# Nanobody design against a Mesorhizobium DUF6894 family protein

Target, the DUF6894 family protein from Mesorhizobium sp. ES1-1 (possibly a single domain of it): MARYYFDYFDSEDVPIPDTDGADLPSFHAAKNEAVKALSGLAGDIRLNGRHRVLQFTIRDDGGRELCLVSLQLEVQPL

Starting nanobody, numbered sequentially like the target: QVQLAESGGGLVQAGGSLRLSCAASGRTLKPINMGWFRQAPGKERDFVAGILWVLSTKYYADSVKGRFTITRDNYKNTLYLQMDSLKPEDTAVYYCKGKFTDEELDREVYVWGQGTLVTVSS

Structure prediction before any mutation:
Amino acid sequence: MARYYFDYFDSEDVPIPDTDGADLPSFHAAKNEAVKALSGLAGDIRLNGRHRVLQFTIRDDGGRELCLVSLQLEVQPL
Amino acid sequence: QVQLAESGGGLVQAGGSLRLSCAASGRTLKPINMGWFRQAPGKERDFVAGILWVLSTKYYADSVKGRFTITRDNYKNTLYLQMDSLKPEDTAVYYCKGKFTDEELDREVYVWGQGTLVTVSS
Repeated sequence: MARYYFDYFDSEDVPIPDTDGADLPSFHAAKNEAVKALSGLAGDIRLNGRHRVLQFTIRDDGGRELCLVSLQLEVQPL
Repeated sequence: QVQLAESGGGLVQAGGSLRLSCAASGRTLKPINMGWFRQAPGKERDFVAGILWVLSTKYYADSVKGRFTITRDNYKNTLYLQMDSLKPEDTAVYYCKGKFTDEELDREVYVWGQGTLVTVSS
């Protein structure tokens, strides 16, 4: 168990820093939680233009940024 | 339409506790995030606490961290704010705000509640 913090970024809104964090079995589990959350958000958000980026930055207890999990949505006319 | 209704405000002595509730009503809603803001007389509306629905990511203003706890009830789409160790400077009107997916209009909407007054006496 370690504590991970999931700072949220949305290209069309203000960032949401994670104050509390969550206890998870491993960094691998933390990455999977971020992927699952972004997949769910993709179904909930609505594009206002042609482009949207949703991201979590995963931090550890020491404040170190470990990775960035990103989902990018684009609608391109053909 | 989505409507937010706050409850639980009142008069309390310093050091006391209150629990605010924010109930969402209207058609079926998919919350993206919800939170609490407060406005003291003559001041700007300030952020207090919020929650990102998908991970229950909780975030707090520095002035309330450790004293206030935000929680949610998934069944009722209800947001709560437990306020402990209240201080006179916590006196304000507390507002619930939510960002929702409006599936009928196919867009995201922001909704504010009407507010509930919290008065903390010394």

All structures and outcomes here are computed predictions, with no experiment behind them.

## Design 1: L55E

The starting nanobody is the first reference. Its L55, in CDR2, rests against target F6, A37 and F56. Glutamate here is predicted to be severely damaging, and no reliable binding arrangement emerges. A charged group is probably hard to accommodate on this hydrophobic patch.

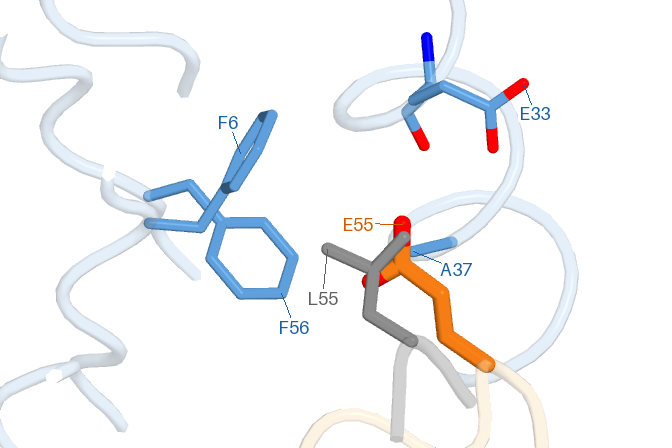
L55E beside target F6, E33, A37 and F56, with the old side chain in gray, the new one in orange and target residues in blue. These views use one predicted model apiece and draw its polar contacts as dashes; the text counts only contacts that most of the models share.

## Design 2: T28P

T28 of the nanobody makes no lasting contact with the target. Proline is predicted to be tolerated, without a gain, so the reference stands. It also stays clear of the interface, and the loop apparently accepts its stiffer backbone.

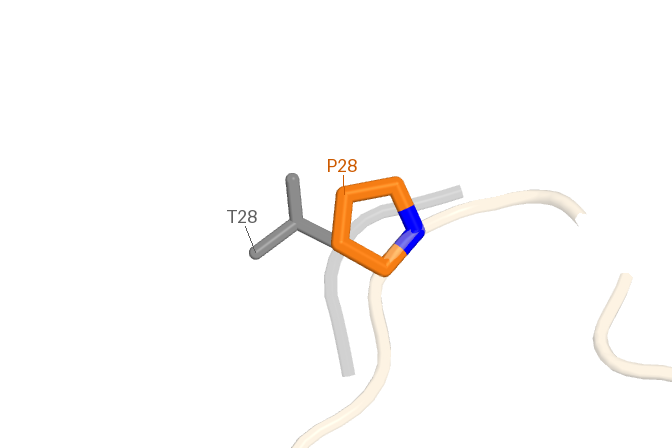
T28P, with no target residue near enough to draw.

## Design 3: T57V

T57, in CDR2, lies against target D18. The valine design outperforms in silico and becomes the reference. V57 touches the same residue, so the contacts alone do not explain the gain. Replacing a hydroxyl with a methyl at nearly constant size may suit the edge of the target's hydrophobic patch.

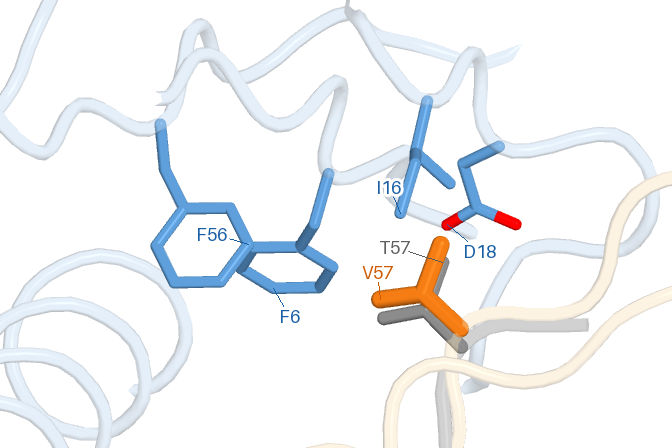
T57V with target F6, I16, D18 and F56.

## Design 4: V54I + V57N

In CDR2, V54 meets target helix residues A37 and L41, and V57 meets target D18. Together these mutations are expected to hurt, and neither is kept.

I54 extends to target G40, while N57 retains D18 and hydrogen-bonds to the backbone of target F6. Nanobody K58 gains a backbone hydrogen bond to target T19, but nanobody Y60 stops leaning on that residue. Extra bulk at 54 or polarity at 57 could be responsible.

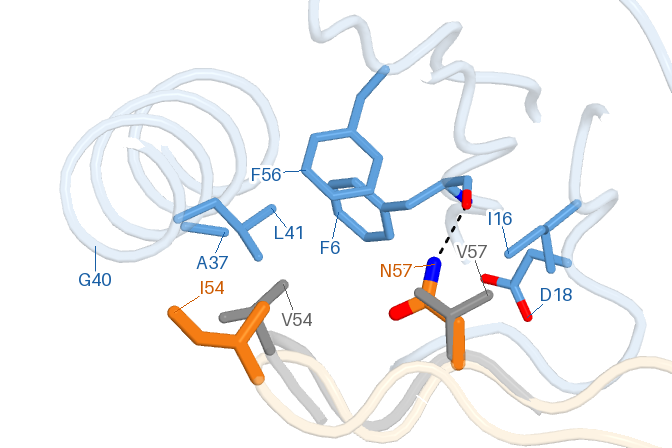
V54I + V57N among target F6, D18, A37, G40, L41 and F56.

## Design 5: E103D

E103, in CDR3, only grazes target R46. Shortening it to aspartate is neutral in silico, and the reference is unchanged. D103 forms a salt bridge with R46, which may add little because nanobody D106 already pairs with that arginine.

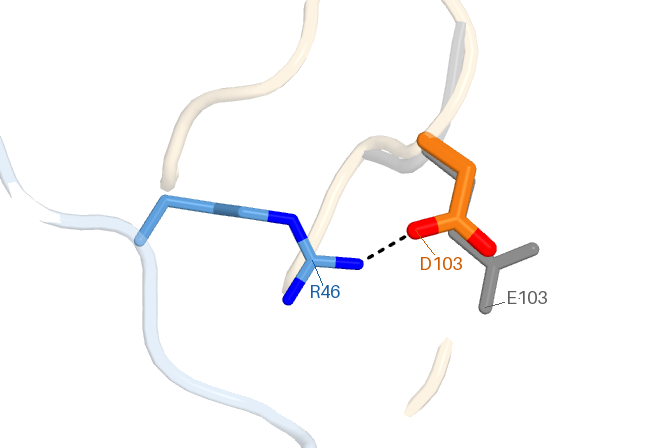
E103D next to target R46.

## Design 6: L55I + E108F

Nanobody L55 contacts target F6, E33, A37 and F56. E108, in CDR3, touches target I45, hydrogen-bonds to the backbone of target R46 and forms a salt bridge with target R52. The double mutant underperforms badly in silico and is dropped.

The nanobody binds in a different orientation, with I55 touching only F6 and F56 and F108 holding no stable contact. Earlier branching at 55 and lost charge at 108 are both plausible causes, and this design cannot separate them.

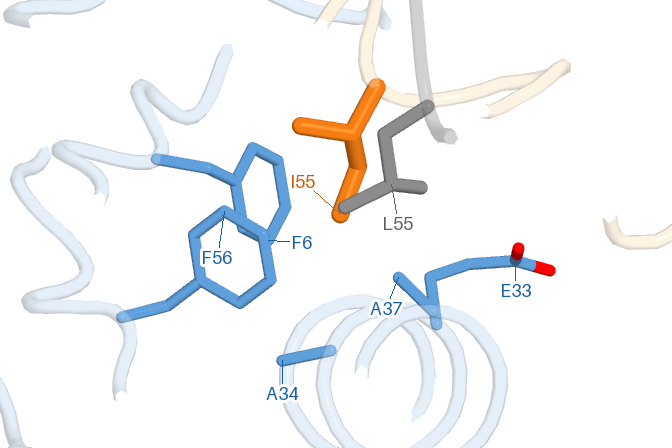
L55I with target F6, E33, A34, A37 and F56.

## Design 7: P31N + V57I

P31, in CDR1, has no persistent target partner, and nanobody V57 sits against target D18. This pair is predicted to be damaging, so the reference stays.

N31 also finds no partner, while I57 reaches target F6 and F56 as well as D18. Nanobody Y60 loses its packing with target T19, and nanobody E108 its packing with target I45. The larger side chain may shift the fit, or removing proline may loosen CDR1.

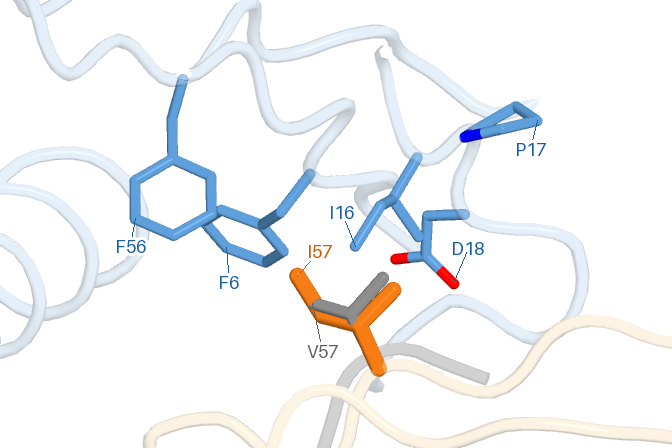
V57I with target F6, I16, P17, D18 and F56.

## Design 8: L52A

L52, in CDR2, nestles against target Y8, I16 and F56. Trimming it to alanine is expected to hurt, and leucine is retained.

A52 reaches only Y8, and nanobody V54 picks up Y8 and F56. Nanobody E108 leaves target I45 and comes near the like-charged target E12. Alanine probably leaves a gap that the interface shifts to fill.

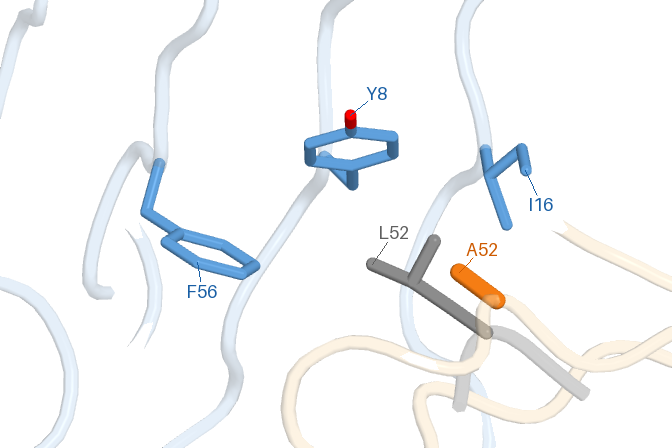
L52A facing target Y8, I16 and F56.

## Design 9: K58Y

K58, in CDR2, shares a backbone-to-backbone hydrogen bond with target T19 and lies along target D20. The tyrosine design underperforms in silico and is set aside.

Y58 merely brushes target D18, T19 and D20. Nanobody Y59 gains contact with D18 and nanobody K65 bonds to the T19 backbone, but nanobody Y60 no longer packs there, and nanobody E108 approaches acidic target E12. A flexible, positive side chain likely suits this acidic loop better than a ring.

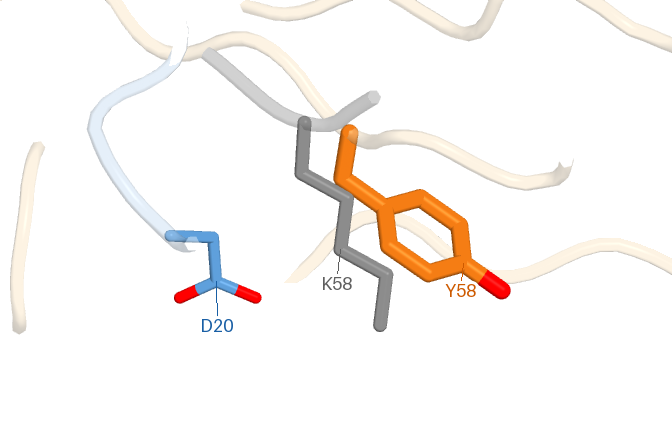
K58Y beside target D20.

## Design 10: E108D

Nanobody E108 engages target I45, the R46 backbone and R52. Aspartate is predicted to be damaging and is not adopted. The binding orientation changes, and D108 has no consistent partner. Since the charge is the same, the shorter reach is the likely problem.

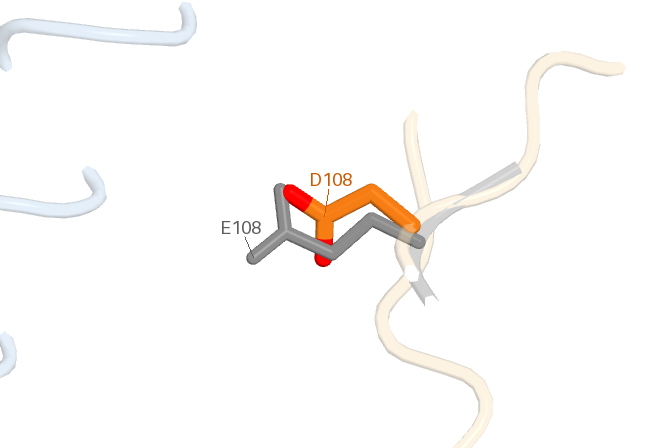
E108D, with the old nanobody overlaid on the new pose and no target residue near enough to draw.

## Design 11: N33T + R107A

N33, in CDR1, lightly touches target D13 and I16, and R107, in CDR3, skims target R46. The combination is predicted to be advantageous, and both mutations enter the reference.

T33 brushes only I16, and A107 remains in marginal contact with R46. Removing a positive charge near the target arginine may help, as may threonine's methyl beside I16, but neither mutation can be credited alone.

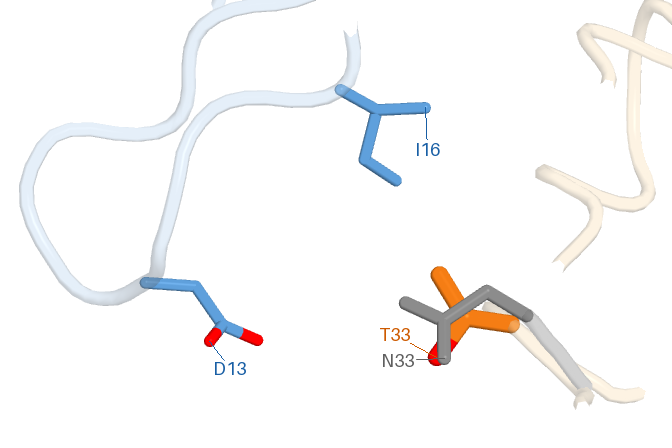
N33T near target D13 and I16.

## Design 12: S56D

S56, in CDR2, holds no regular contact with the target. Aspartate makes no appreciable difference in silico, so serine stays. D56 is likewise unengaged, and a salt bridge that appears between nanobody E103 and target R46 brings no evident benefit.

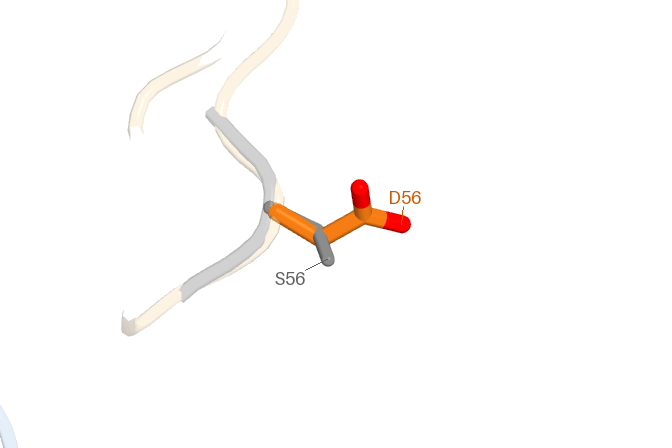
S56D, with no target residue within drawing range.

## Design 13: W53L

W53, also in CDR2, has no stable target contact. Leucine is expected to help, and this design becomes the reference. L53 does not engage the target either, leaving the gain unexplained by contacts. A smaller residue might let the loop settle better around its neighbours L52, V54 and L55.

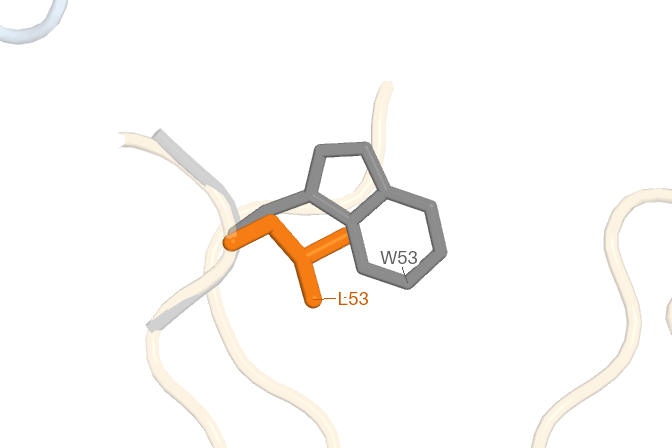
W53L, with no target residue close enough to show.

## Design 14: A107Q

Nanobody A107 sits at the fringe of target R46. Glutamine is predicted to be tolerated but no better, and alanine remains. Q107 makes equally faint contact, suggesting that either uncharged side chain will do here.

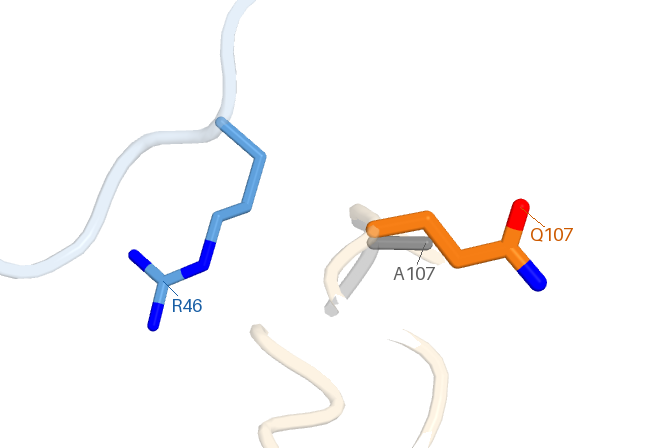
A107Q near target R46.

## Design 15: Y59H

Y59, in CDR2, leans on target I16 and P17. With histidine, the design outperforms in silico and takes over as the reference.

H59 gives up I16 but stays against P17, adding hydrogen bonds to the P17 backbone and to target T19. Nanobody I32 also comes to rest on target D44. The smaller ring probably places its nitrogens well for the polar groups of this target loop.

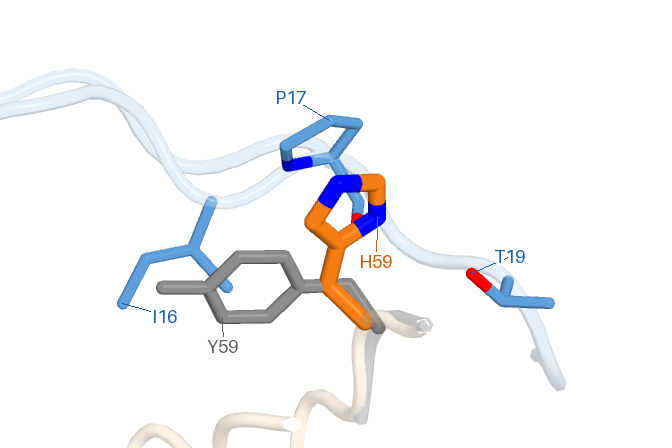
Y59H with target I16, P17 and T19.

## Design 16: E108Y

Nanobody E108 still touches target I45, bonds to the R46 backbone and pairs with R52. Tyrosine in its place is expected to hurt, so glutamate is kept.

Y108 lies against target R46 and R52 and hydrogen-bonds to R52 and the backbones of target D44 and R46. However, the salt bridge is gone, nanobody I32 leaves D44, and nanobody T101 loses its D44 hydrogen bond and R46 contact. The bulky, neutral ring seems to gain its contacts at its neighbours' expense.

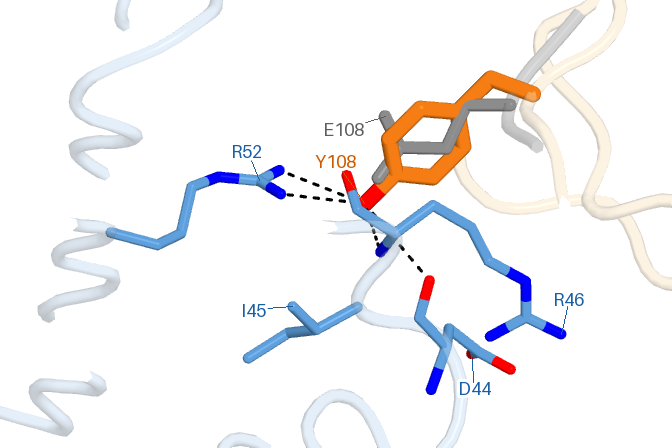
E108Y among target D44, I45, R46 and R52.

## Design 17: I32Y

I32, in CDR1, rests on target D44. Tyrosine is predicted to be highly damaging, and the reference holds.

Y32 contacts target L41 instead. Nanobody L55 gains target E33, while nanobody K99 loses its salt bridge with target D10. The large ring may wedge into the interface and disturb that charge pair.

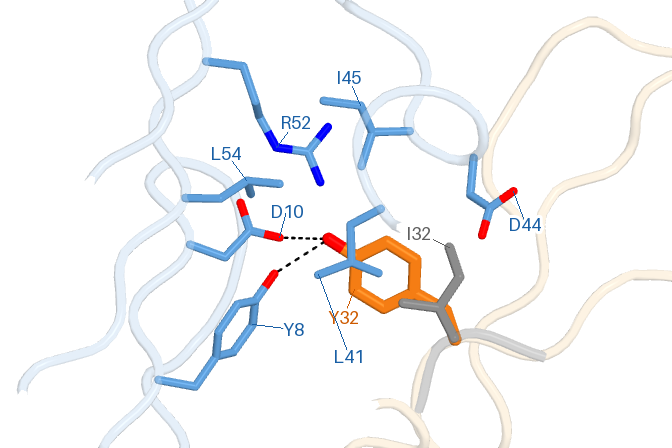
I32Y with target Y8, D10, L41, D44, I45 and R52.

## Design 18: L52F

In the current reference, nanobody L52 contacts target Y8 and F56. The phenylalanine design underperforms by a wide margin in silico and is discarded.

F52 adds target I16 and L41 to those partners, while nanobody I32 loses target D44. With alanine also unfavourable, this site appears to fit leucine closely, and the ring probably overfills it.

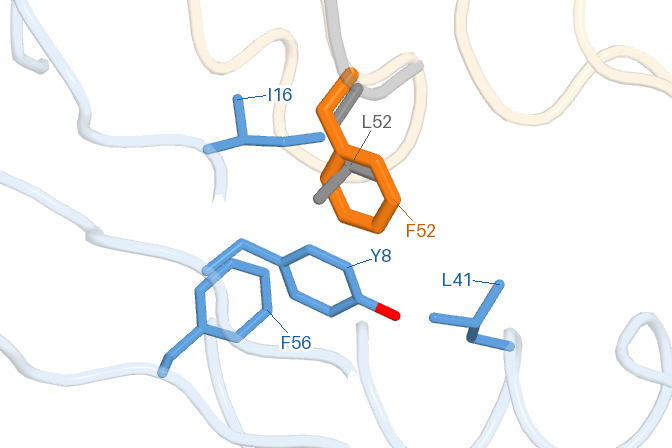
L52F against target Y8, I16, L41 and F56.

## Design 19: E108D

The mutation from design 10 is now made on the current reference, where E108 contacts target I45, R46 and R52. It is predicted to be severely damaging and is not carried forward.

D108 keeps the R52 salt bridge but loses I45 and the R46 backbone. Nanobody E103 pairs with R46, while nanobody I32 leaves target D44 and nanobody H59 loses its bond to the target P17 backbone. Glutamate's extra length appears necessary to hold all its partners at once.

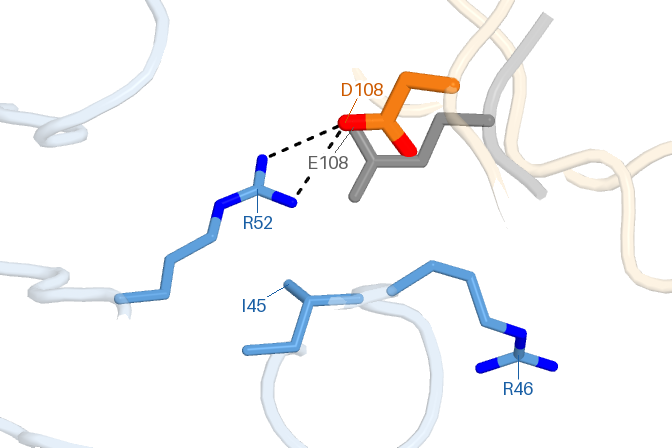
E108D with target I45, R46 and R52.

## Final design

The best design is design 15, carrying N33T + W53L + T57V + Y59H + R107A. It far outperforms the starting nanobody in silico, and its interface is predicted with confidence.

Final sequence: QVQLAESGGGLVQAGGSLRLSCAASGRTLKPITMGWFRQAPGKERDFVAGILLVLSVKHYADSVKGRFTITRDNYKNTLYLQMDSLKPEDTAVYYCKGKFTDEELDAEVYVWGQGTLVTVSS

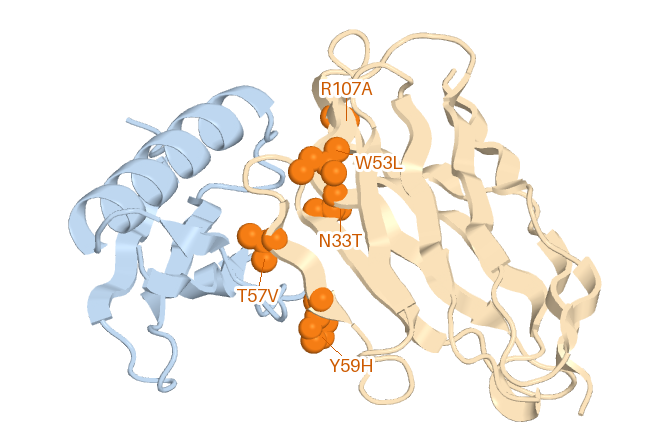
The whole final complex, with the target in pale blue, the nanobody in pale orange and side chains that differ from the start as orange spheres.

## What the predictions favor

On the target's hydrophobic patch of F6, Y8, A37, L41 and F56, the predictions favor closely fitted aliphatic side chains from CDR2: L52, V54 and L55. Charge at nanobody position 55, and either shrinking or enlarging 52, are best avoided.

Along the target loop from P17 to D20, they favor a small nonpolar V57, a flexible, positive K58 and a hydrogen-bonding H59, supported by framework Y60 and K65.

On the charged side, nanobody K99 pairs with target D10 and D13, nanobody D106 with target R46, and nanobody K30, I32 and T101 meet target D44. Nanobody position 108 favors glutamate, whose charge and length let it link target I45, R46 and R52. Aspartate or an aromatic ring there is expected to hurt, as is tyrosine at 32.

Nanobody positions 28, 56, 103 and 107 are predicted to tolerate some variation, and 53 favors leucine over tryptophan despite lacking a stable target contact. Throughout, extra contacts from a larger side chain are a poor guide to predicted binding when neighbouring interactions are lost.